# Shaping a minibinder against a PaaI family thioesterase

The target is a PaaI family thioesterase from Atribacterota, or possibly one domain of it. The site is a stretch of strands bearing hydrophobic side chains, beside a positively charged turn.

Target sequence: MSTQKLEQLKRRFQEESFADLFRFSLLELKEGYARVRLEVDARFYNIFGVAHGGCIFALIDEAFELACNSHLEDAVAMSVQVNYIRPVKEASLIAEAKEVALTRKTGIYDIRVFSDGENSEETVAIARALCYRRLPKKEGE

Starting binder, a 66-residue helical protein: NRLNRALFQEVKPVMRPLLAEFSRRMSGPKAEEARRRMQAAIDAQDVDEFFDALDEADGAEILLGQ

Predicted structure:
């Protein structure tokens, strides 16, 4: 059952035009956990010539969306709070979303963005996100 | 539920604005009952009951964009 949900979620990701717009890559997906990659280059620069906070947020939100929707219950975002820690230019960025707590109706997630490679310890951004979880619909409703 | 109460502090900043917006936009007997349940859930620090009340009154669909 959870395996079917994860495979469906992977397909939805592959069909998501927003993810295609950024050319996100799904690196890992399991219950309560996701890793998504963004390749940053000049297409994503802000007025200062570094990665735009909007593209970093989009990466964070994508990893969060996948992690919180990895259970049977569909989930929608209620809030995402981001702290931008370190500027980057040309970089391969990974957002890692981890479930912190889960109740029947809510979920709390931590997201960390870092560069892929030997300097993966260097945090680019961190986020805390909250989701609302729906009860699964019954047949005939 | 002890888990719901442990999470209350993280979720509380969202709950009060949702209740306020629900109170502004929703009307009728079901909405009145849901409002009372949502407030009682805040007082009891019961996160799941708050969102159950919101969902049963169709507030989640309207306010959270399902």
């Amino acid at each position: 059952m959870s395996t079917q949900k994860l495979e469906q979620l992977k397909r939805r990701f592959q069909e998501e035009s927003f993810a295609d717009l950024f050319r996100f890559s799904l690196l890992e997906l399991k219950e309560g956990y996701a890793r998504v990659r963004l390749e940053v280059d000049a297409r994503f620069y802000n007025i200062f010539g570094v990665a735009h906070g909007g593209c970093i947020f989009a990466l964070i939100d994508e990893a969060f969306e996948l992690a919180c929707n990895s259970h049977l219950e569909d989930a929608v975002a209620m809030s995402v709070q981001v702290n931008y820690i370190r500027p980057v230019k040309e970089a391969s960025l990974i957002a890692e979303a981890k479930e912190v707590a889960l109740t029947r109706k809510t979920g709390i997630y931590d997201i960390r963005v870092f560069s892929d490679g030997e300097n993966s310890e260097e945090t680019v951004a961190i986020a805390r996100a909250l989701c609302y979880r729906r009860l699964p619909k019954k047949e005939g409703e | 539920n002890r888990l719901n109460r442990a999470l209350f502090q993280e979720v509380k900043p969202v709950m009060r604005p949702l209740l306020a917006e629900f109170s502004r936009r929703m009307s009728g007997p079901k909405a009145e009952e849901a409002r009372r349940r949502m407030q009682a859930a805040i007082d009891a620090q019961d996160v799941d009951e708050f969102f159950d009340a919101l969902d049963e009154a169709d507030g989640a669909e309207i306010l959270l964009g399902q």

Every structure and outcome here is a computer prediction, untested by experiment. Each round mutates the working design, the best binder so far. Residues cited with numbers up to 66 are the binder's, and higher numbers are the target's.

## The two ends of the site

At the start, Leu3 touches target Thr103, Glu10 meets Ile108 and Arg128, Asp52 pairs with Arg104 and Lys105, and Ala60 rests on Tyr132. Would Leu3Met, Glu10Phe, Asp52Ala and Ala60Leu together compromise the binder's hold? Yes, the predicted hold loosens. No reliable bound structure emerges. Removing salt-bridging side chains may contribute, but no one mutation can be blamed.

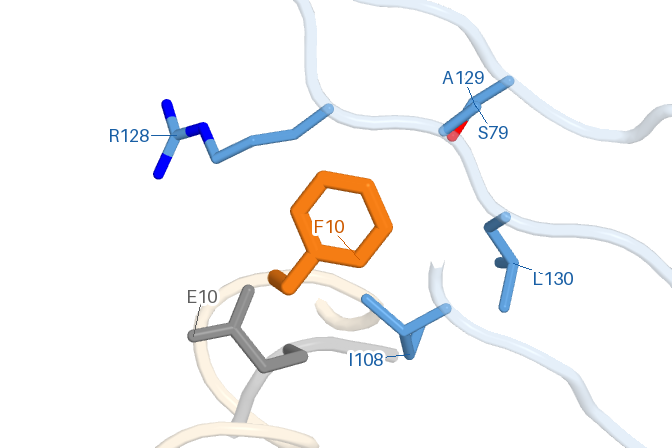
Glu10Phe near target Ile108, Arg128 and Leu130, with the old side chain gray, the new one orange and target residues blue. The close-ups each come from a single predicted structure, whose polar contacts are dashed; some don't hold up in repeat predictions, and the text doesn't count them.

Leu64 lies against target Tyr132, while Lys12, Ala20 and Ala40 make no lasting contact. How do Lys12Glu, Ala20Asp, Ala40Glu and Leu64Phe affect the favorability of binding? As computed, it hardly changes. Phe64 adds target Val76, but the starting design stays.

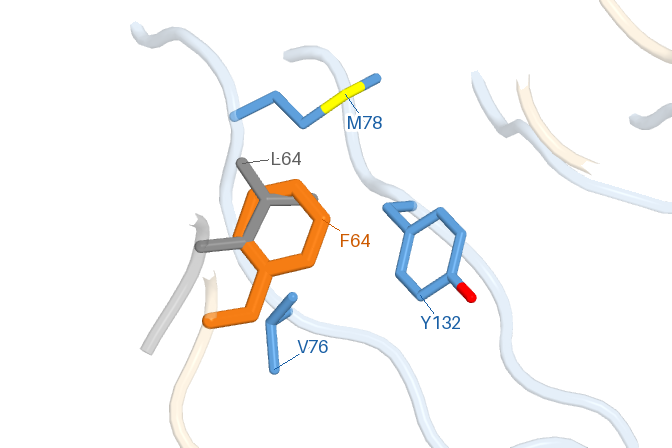
Leu64Phe beside target Val76, Met78 and Tyr132.

## The acidic side of helix 3

Asp55 forms a salt bridge with target Lys105 and a hydrogen bond with Tyr132. Is Asp55Glu an upgrade or a downgrade? Neither; it is a predicted sideways move and is set aside. The longer acid keeps both interactions, and Leu64 gains target Val76.

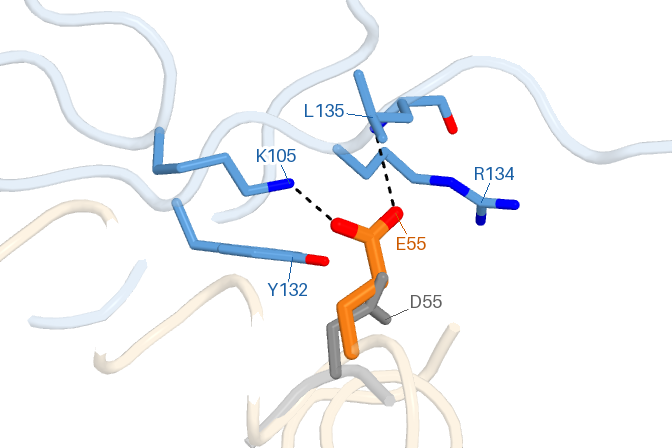
Asp55Glu beside target Lys105 and Tyr132.

Asp48 nestles against the target's turn, hydrogen bonding to Thr103 and the backbone of Arg104 and Lys105. Is Asp48Tyr going to bind worse? Yes, it is expected to. The binder can no longer be placed with confidence, plausibly because a bulky ring cannot replace a small carboxylate that gathers several hydrogen bonds.

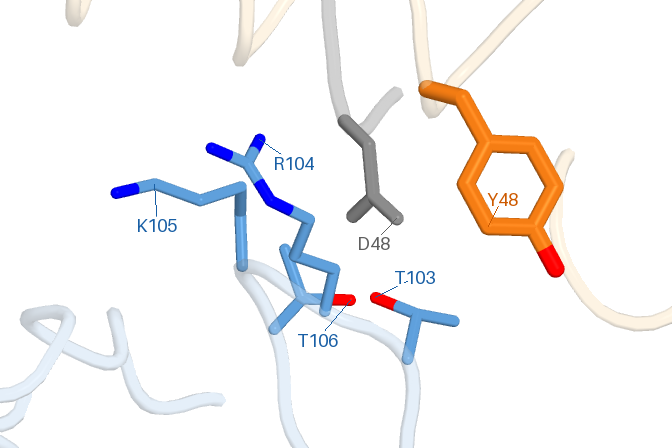
Asp48Tyr at target Thr103, Arg104 and Lys105.

## Helix 1 and the binder's termini

Leu7 sits against target Ala101, Thr103 and Ile108. Is Leu7Gln likely to strengthen binding? Yes, the predicted gain is large, and this becomes the working design. Gln7 keeps only Ile108, which Glu10 releases, while Leu3 gains Ile108 and Val11 reaches Leu130. The benefit may come from how the neighbors resettle.

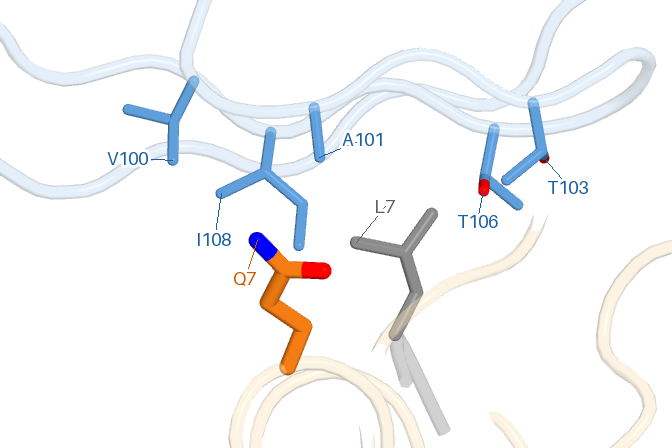
Leu7Gln near target Ala101, Thr103 and Ile108.

Leu64 still leans on target Tyr132. Would Leu64Phe alone compromise the hold? Yes, the modelled hold weakens greatly. The ring adds target Val76 and Arg134, but far away Leu3 leaves Ile108 and Val14 loses a contact with Met78. Meanwhile Gln7 meets Thr103 and hydrogen bonds to Thr106, and Glu10 returns to Ile108. A local gain apparently comes at the price of shifting helix 1.

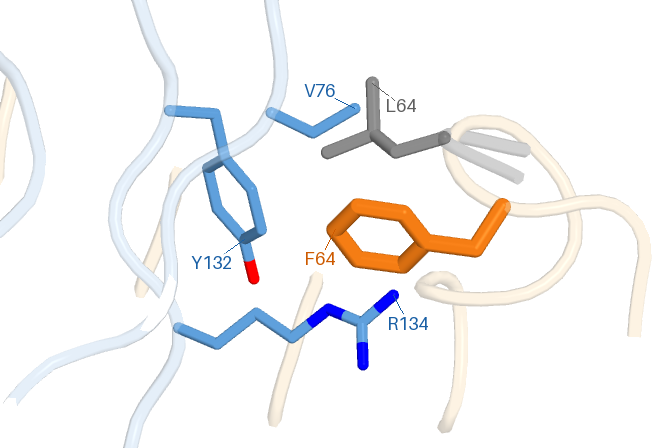
Leu64Phe near target Val76, Tyr132 and Arg134, with the old binder laid onto the new pose.

Asn1 only grazes target Leu102 and Thr103. How does Asn1Gln affect the favorability of binding? It is essentially unaffected in the prediction, so Asn1 stays. Gln1 is just as peripheral.

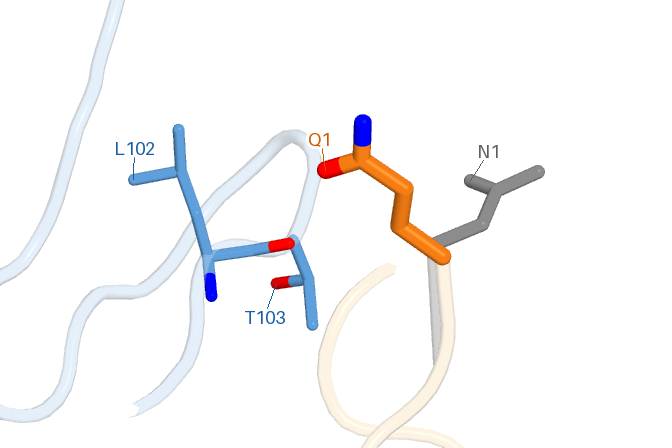
Asn1Gln near target Leu102 and Thr103.

Arg2 brushes target Thr103, Leu3 covers Thr103 and Ile108, Val11 meets Leu130, and Leu64 meets Tyr132. Is combining Arg2Gly, Leu3Ile, Val11Leu and Leu64Arg an upgrade or a downgrade? A large predicted downgrade. With no trustworthy bound structure, the cause remains open.

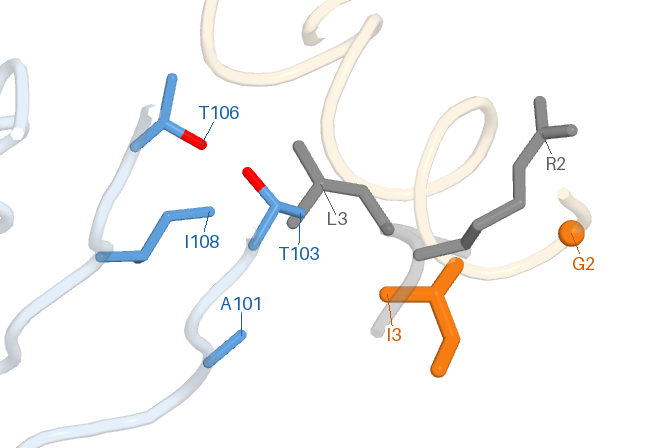
Leu3Ile and Arg2Gly near target Thr103 and Ile108.

Arg2 itself has only that glancing contact with target Thr103. Is Arg2Tyr going to bind worse? Yes, far worse, as modelled. Tyr2 finds no steady partner, Leu3 loses Thr103 and Ile108, and helix 1 shifts its contacts as it does with Leu64Phe. Position 2 may therefore influence how its neighbors sit.

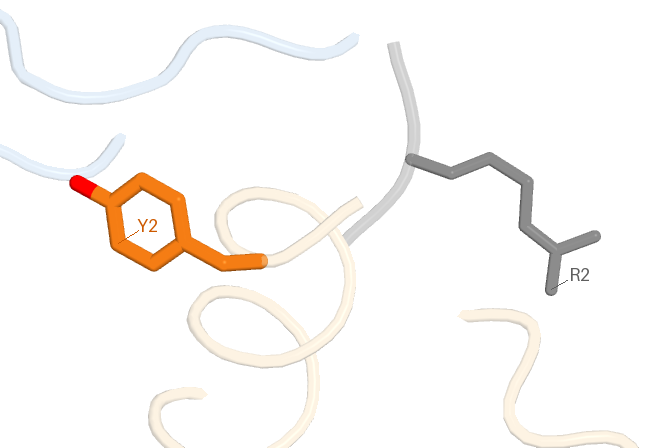
Arg2Tyr, with the old binder laid onto the new pose and no target residue near enough to draw.

Arg2 and Glu61 skim target Thr103 and Arg134 respectively, Asp48 grips the turn, and Leu64 touches Tyr132. Are Arg2Ser, Asp48Asn, Glu61Asp and Leu64Phe likely to strengthen binding? No, predicted binding weakens sharply. Asp61 gains a salt bridge to Arg134 and Phe64 adds Val76 and Met78, but Asn48 loses the hydrogen bonds to the turn. Ser2 and Leu3 disengage, and the same helix 1 shift appears. These losses seem to outweigh the gains.

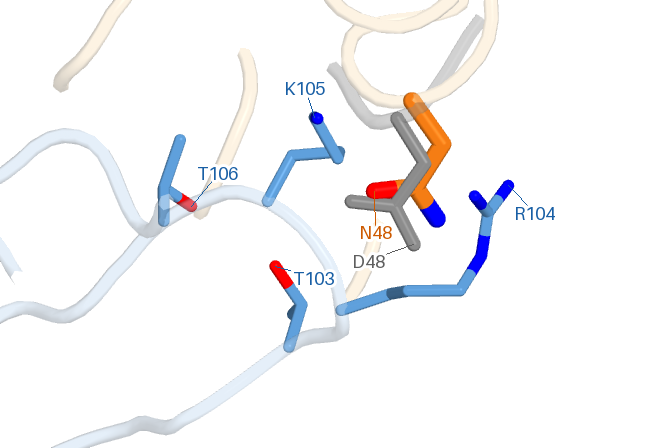
Asp48Asn at target Thr103, Arg104 and Lys105.

## The face of the strands

Gln7 touches target Ile108, Val11 touches Leu130, Val47 meets Thr103 and Thr106, and Phe51 lies among Met78, Lys105, Thr106 and Tyr132. Would Gln7Phe, Val11Ser, Val47Phe and Phe51Val compromise the hold? Yes, severely, according to the prediction. No dependable placement is found. Rearranging so much bulk probably spoils the central fit.

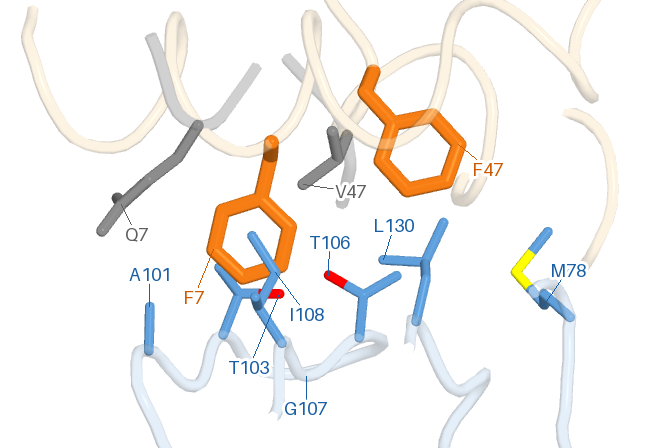
Gln7Phe and Val47Phe near target Thr103, Thr106 and Ile108.

Gln7 rests on target Ile108 alone. How does Gln7Tyr affect the favorability of binding? It is computed to stay about level, and Gln7 remains. Tyr7 adds Ala101, Thr103 and Thr106, hydrogen bonding to Thr106, while Glu10 gains Ile108 and Val14 gains Leu130. However, Leu3 and Val11 lose their contacts, so the changes may cancel.

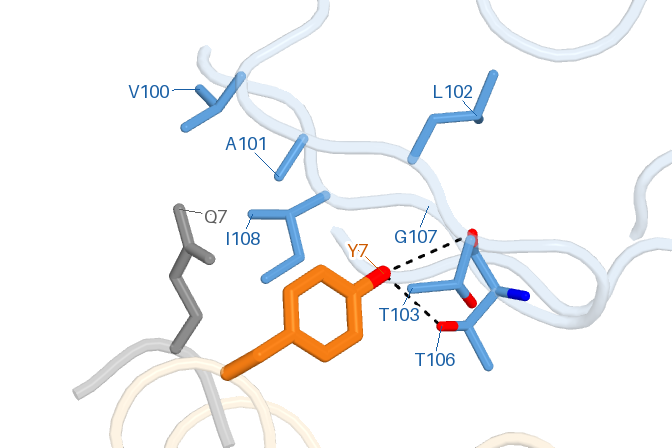
Gln7Tyr among target Ala101, Thr103, Thr106 and Ile108.

Asp55 engages target Lys105 and Tyr132, whereas Arg5, Ala6 and Met26 have no steady target partner. Is the variant with Arg5Asp, Ala6Ser, Met26His and Asp55Glu an upgrade or a downgrade? A predicted upgrade, and all four mutations enter the working design. Glu55 keeps the same partners, Leu63 settles on Met78 and Tyr132, Leu64 trades Tyr132 for Val76, and Gln66 leaves Val76. This repacking may help, but Asp55Glu alone is neutral in the starting design, so no single mutation earns the credit.

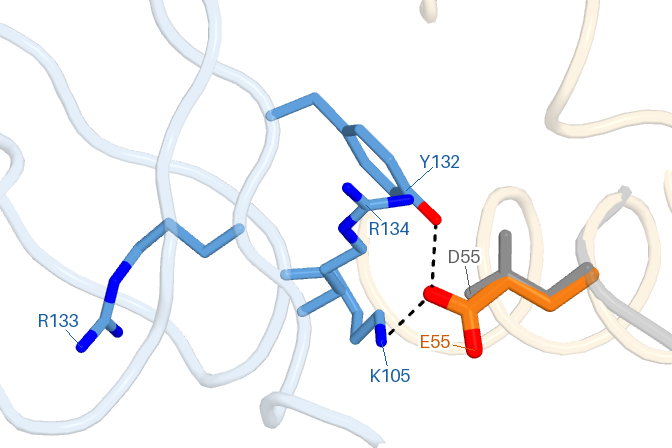
Asp55Glu near target Lys105, Tyr132 and Arg134.

Gln7, Val11 and Val14 touch target Ile108, Leu130 and Met78 respectively, and Gln39 has no lasting contact. Is the variant with Gln7Thr, Val11Tyr, Val14Met and Gln39Leu going to bind worse? Yes, it is expected to be much worse. Tyr11 spreads over Met78, Thr106, Ile108 and Leu130, hydrogen bonding to Thr106, and Met14 keeps Met78. Yet Thr7 scarcely reaches Ile108 and Val47 loses Thr103, so the added bulk may prop its neighbors away.

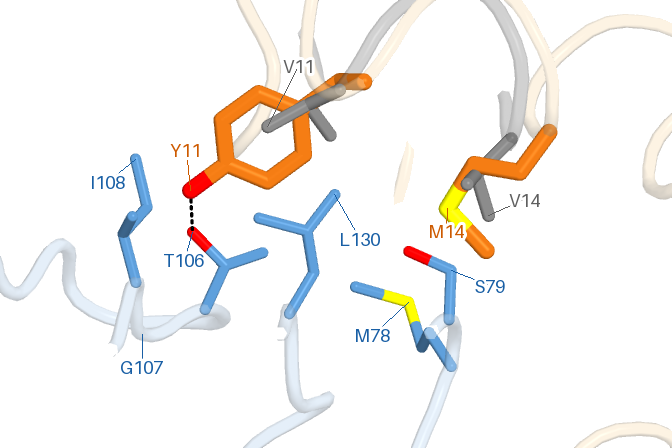
Val11Tyr and Val14Met near target Met78, Thr106, Ile108 and Leu130.

## Around target Tyr132 and the turn

Leu63 lies on target Met78 and Tyr132. Is Leu63Phe likely to strengthen binding? No, it is predicted to weaken it. Phe63 keeps both partners and adds Val76, which Leu64 loses, suggesting that the ring displaces its neighbor.

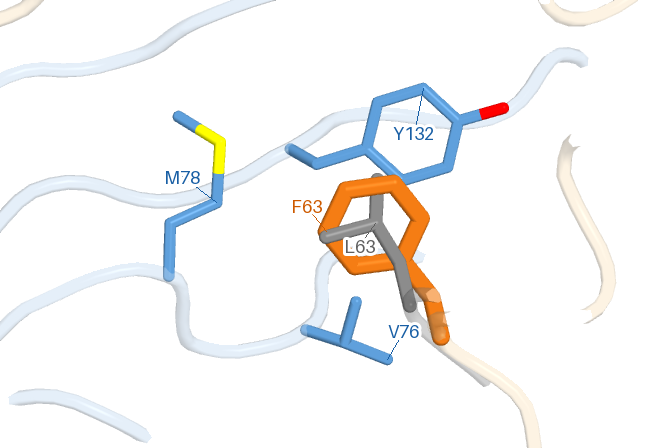
Leu63Phe beside target Val76, Met78 and Tyr132.

Glu55 pairs with target Lys105 and both hydrogen bonds to and leans on Tyr132. Would Glu55Gln compromise the hold? Yes, the computed hold slackens. Gln55 hydrogen bonds to both but loses the salt bridge and the packing against Tyr132. The two side chains are similar in size, so charge probably matters, even though Asp52 picks up a salt bridge to Lys105.

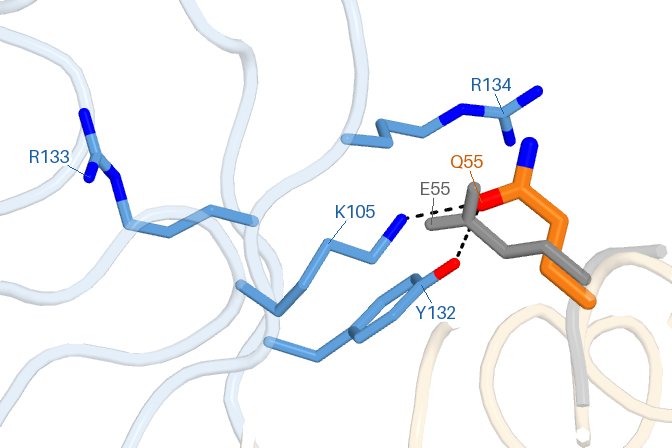
Glu55Gln beside target Lys105 and Tyr132.

Arg2 still just skirts target Thr103. How does Arg2Glu affect the favorability of binding? The prediction is about the same, so Arg2 stays. Glu2 keeps the faint contact, which suggests that positive charge is not essential here.

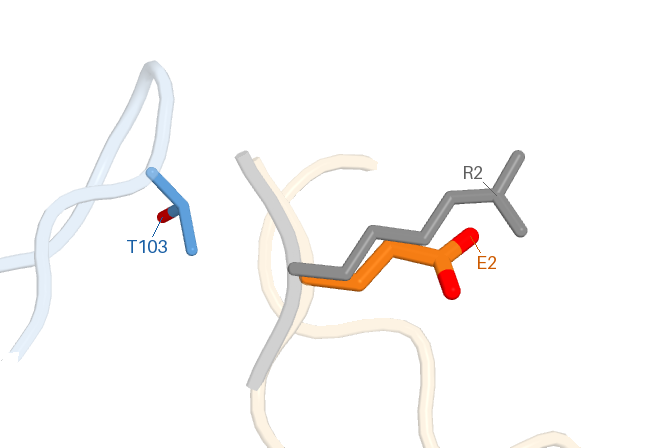
Arg2Glu near target Thr103.

Asn1 grazes target Leu102 and Thr103, Gln7 touches Ile108, Val47 meets Thr103 and Thr106, and Leu64 lies on Val76 and Arg134. Is combining Asn1Gln, Gln7Glu, Val47Pro and Leu64Phe an upgrade or a downgrade? A predicted downgrade. Gln1 and Glu7 keep their contacts and Phe64 adds Tyr132, but Pro47 only brushes Lys105 and Thr106, and Leu63 loses Met78. The lost packing is a plausible cause.

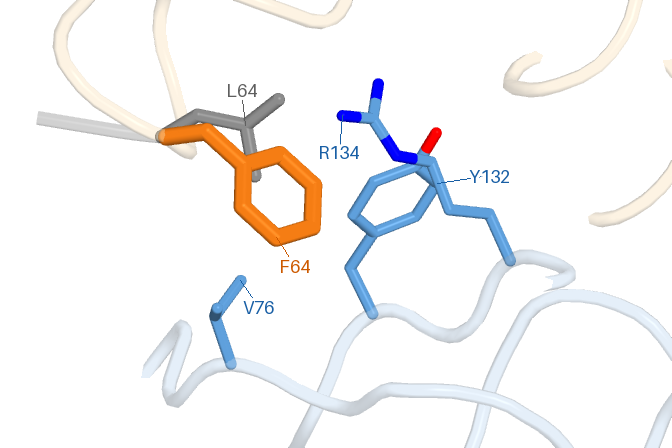
Leu64Phe beside target Val76, Tyr132 and Arg134.

## The whole interface

The best design carries Arg5Asp, Ala6Ser, Leu7Gln, Met26His and Asp55Glu. It is predicted to bind far better than the start, with a confidently modelled interface.

Its sequence: NRLNDSQFQEVKPVMRPLLAEFSRRHSGPKAEEARRRMQAAIDAQDVDEFFDALEEADGAEILLGQ

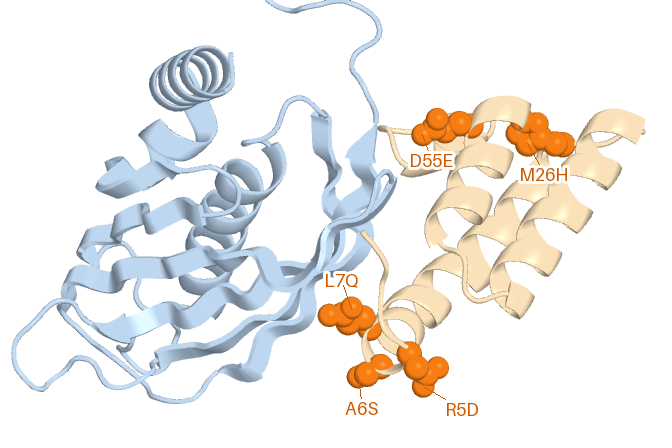
The final complex, with the target pale blue, the binder pale orange and side chains that differ from the start as orange spheres.

The predictions favor acids facing the target's positive turn: Asp48 for hydrogen bonds to Thr103 and the nearby backbone, Asp52 for Arg104, and a carboxylate at position 55 for Lys105 and Tyr132. Beside them, Val47 and Phe51 supply central packing, though neither is tested alone.

Across the strands, they favor glutamine or tyrosine over leucine at position 7, surrounded by modest aliphatic side chains: Leu3 on target Ile108, Val11 on Leu130, Val14 and Leu63 on Met78, and Leu64 on Val76. They disfavor replacing Asp48, neutralizing position 55, and placing tyrosine at 2 or phenylalanine at 63, while phenylalanine at 64 is neutral at best. On this surface, a larger side chain often gains contacts while other residues lose theirs.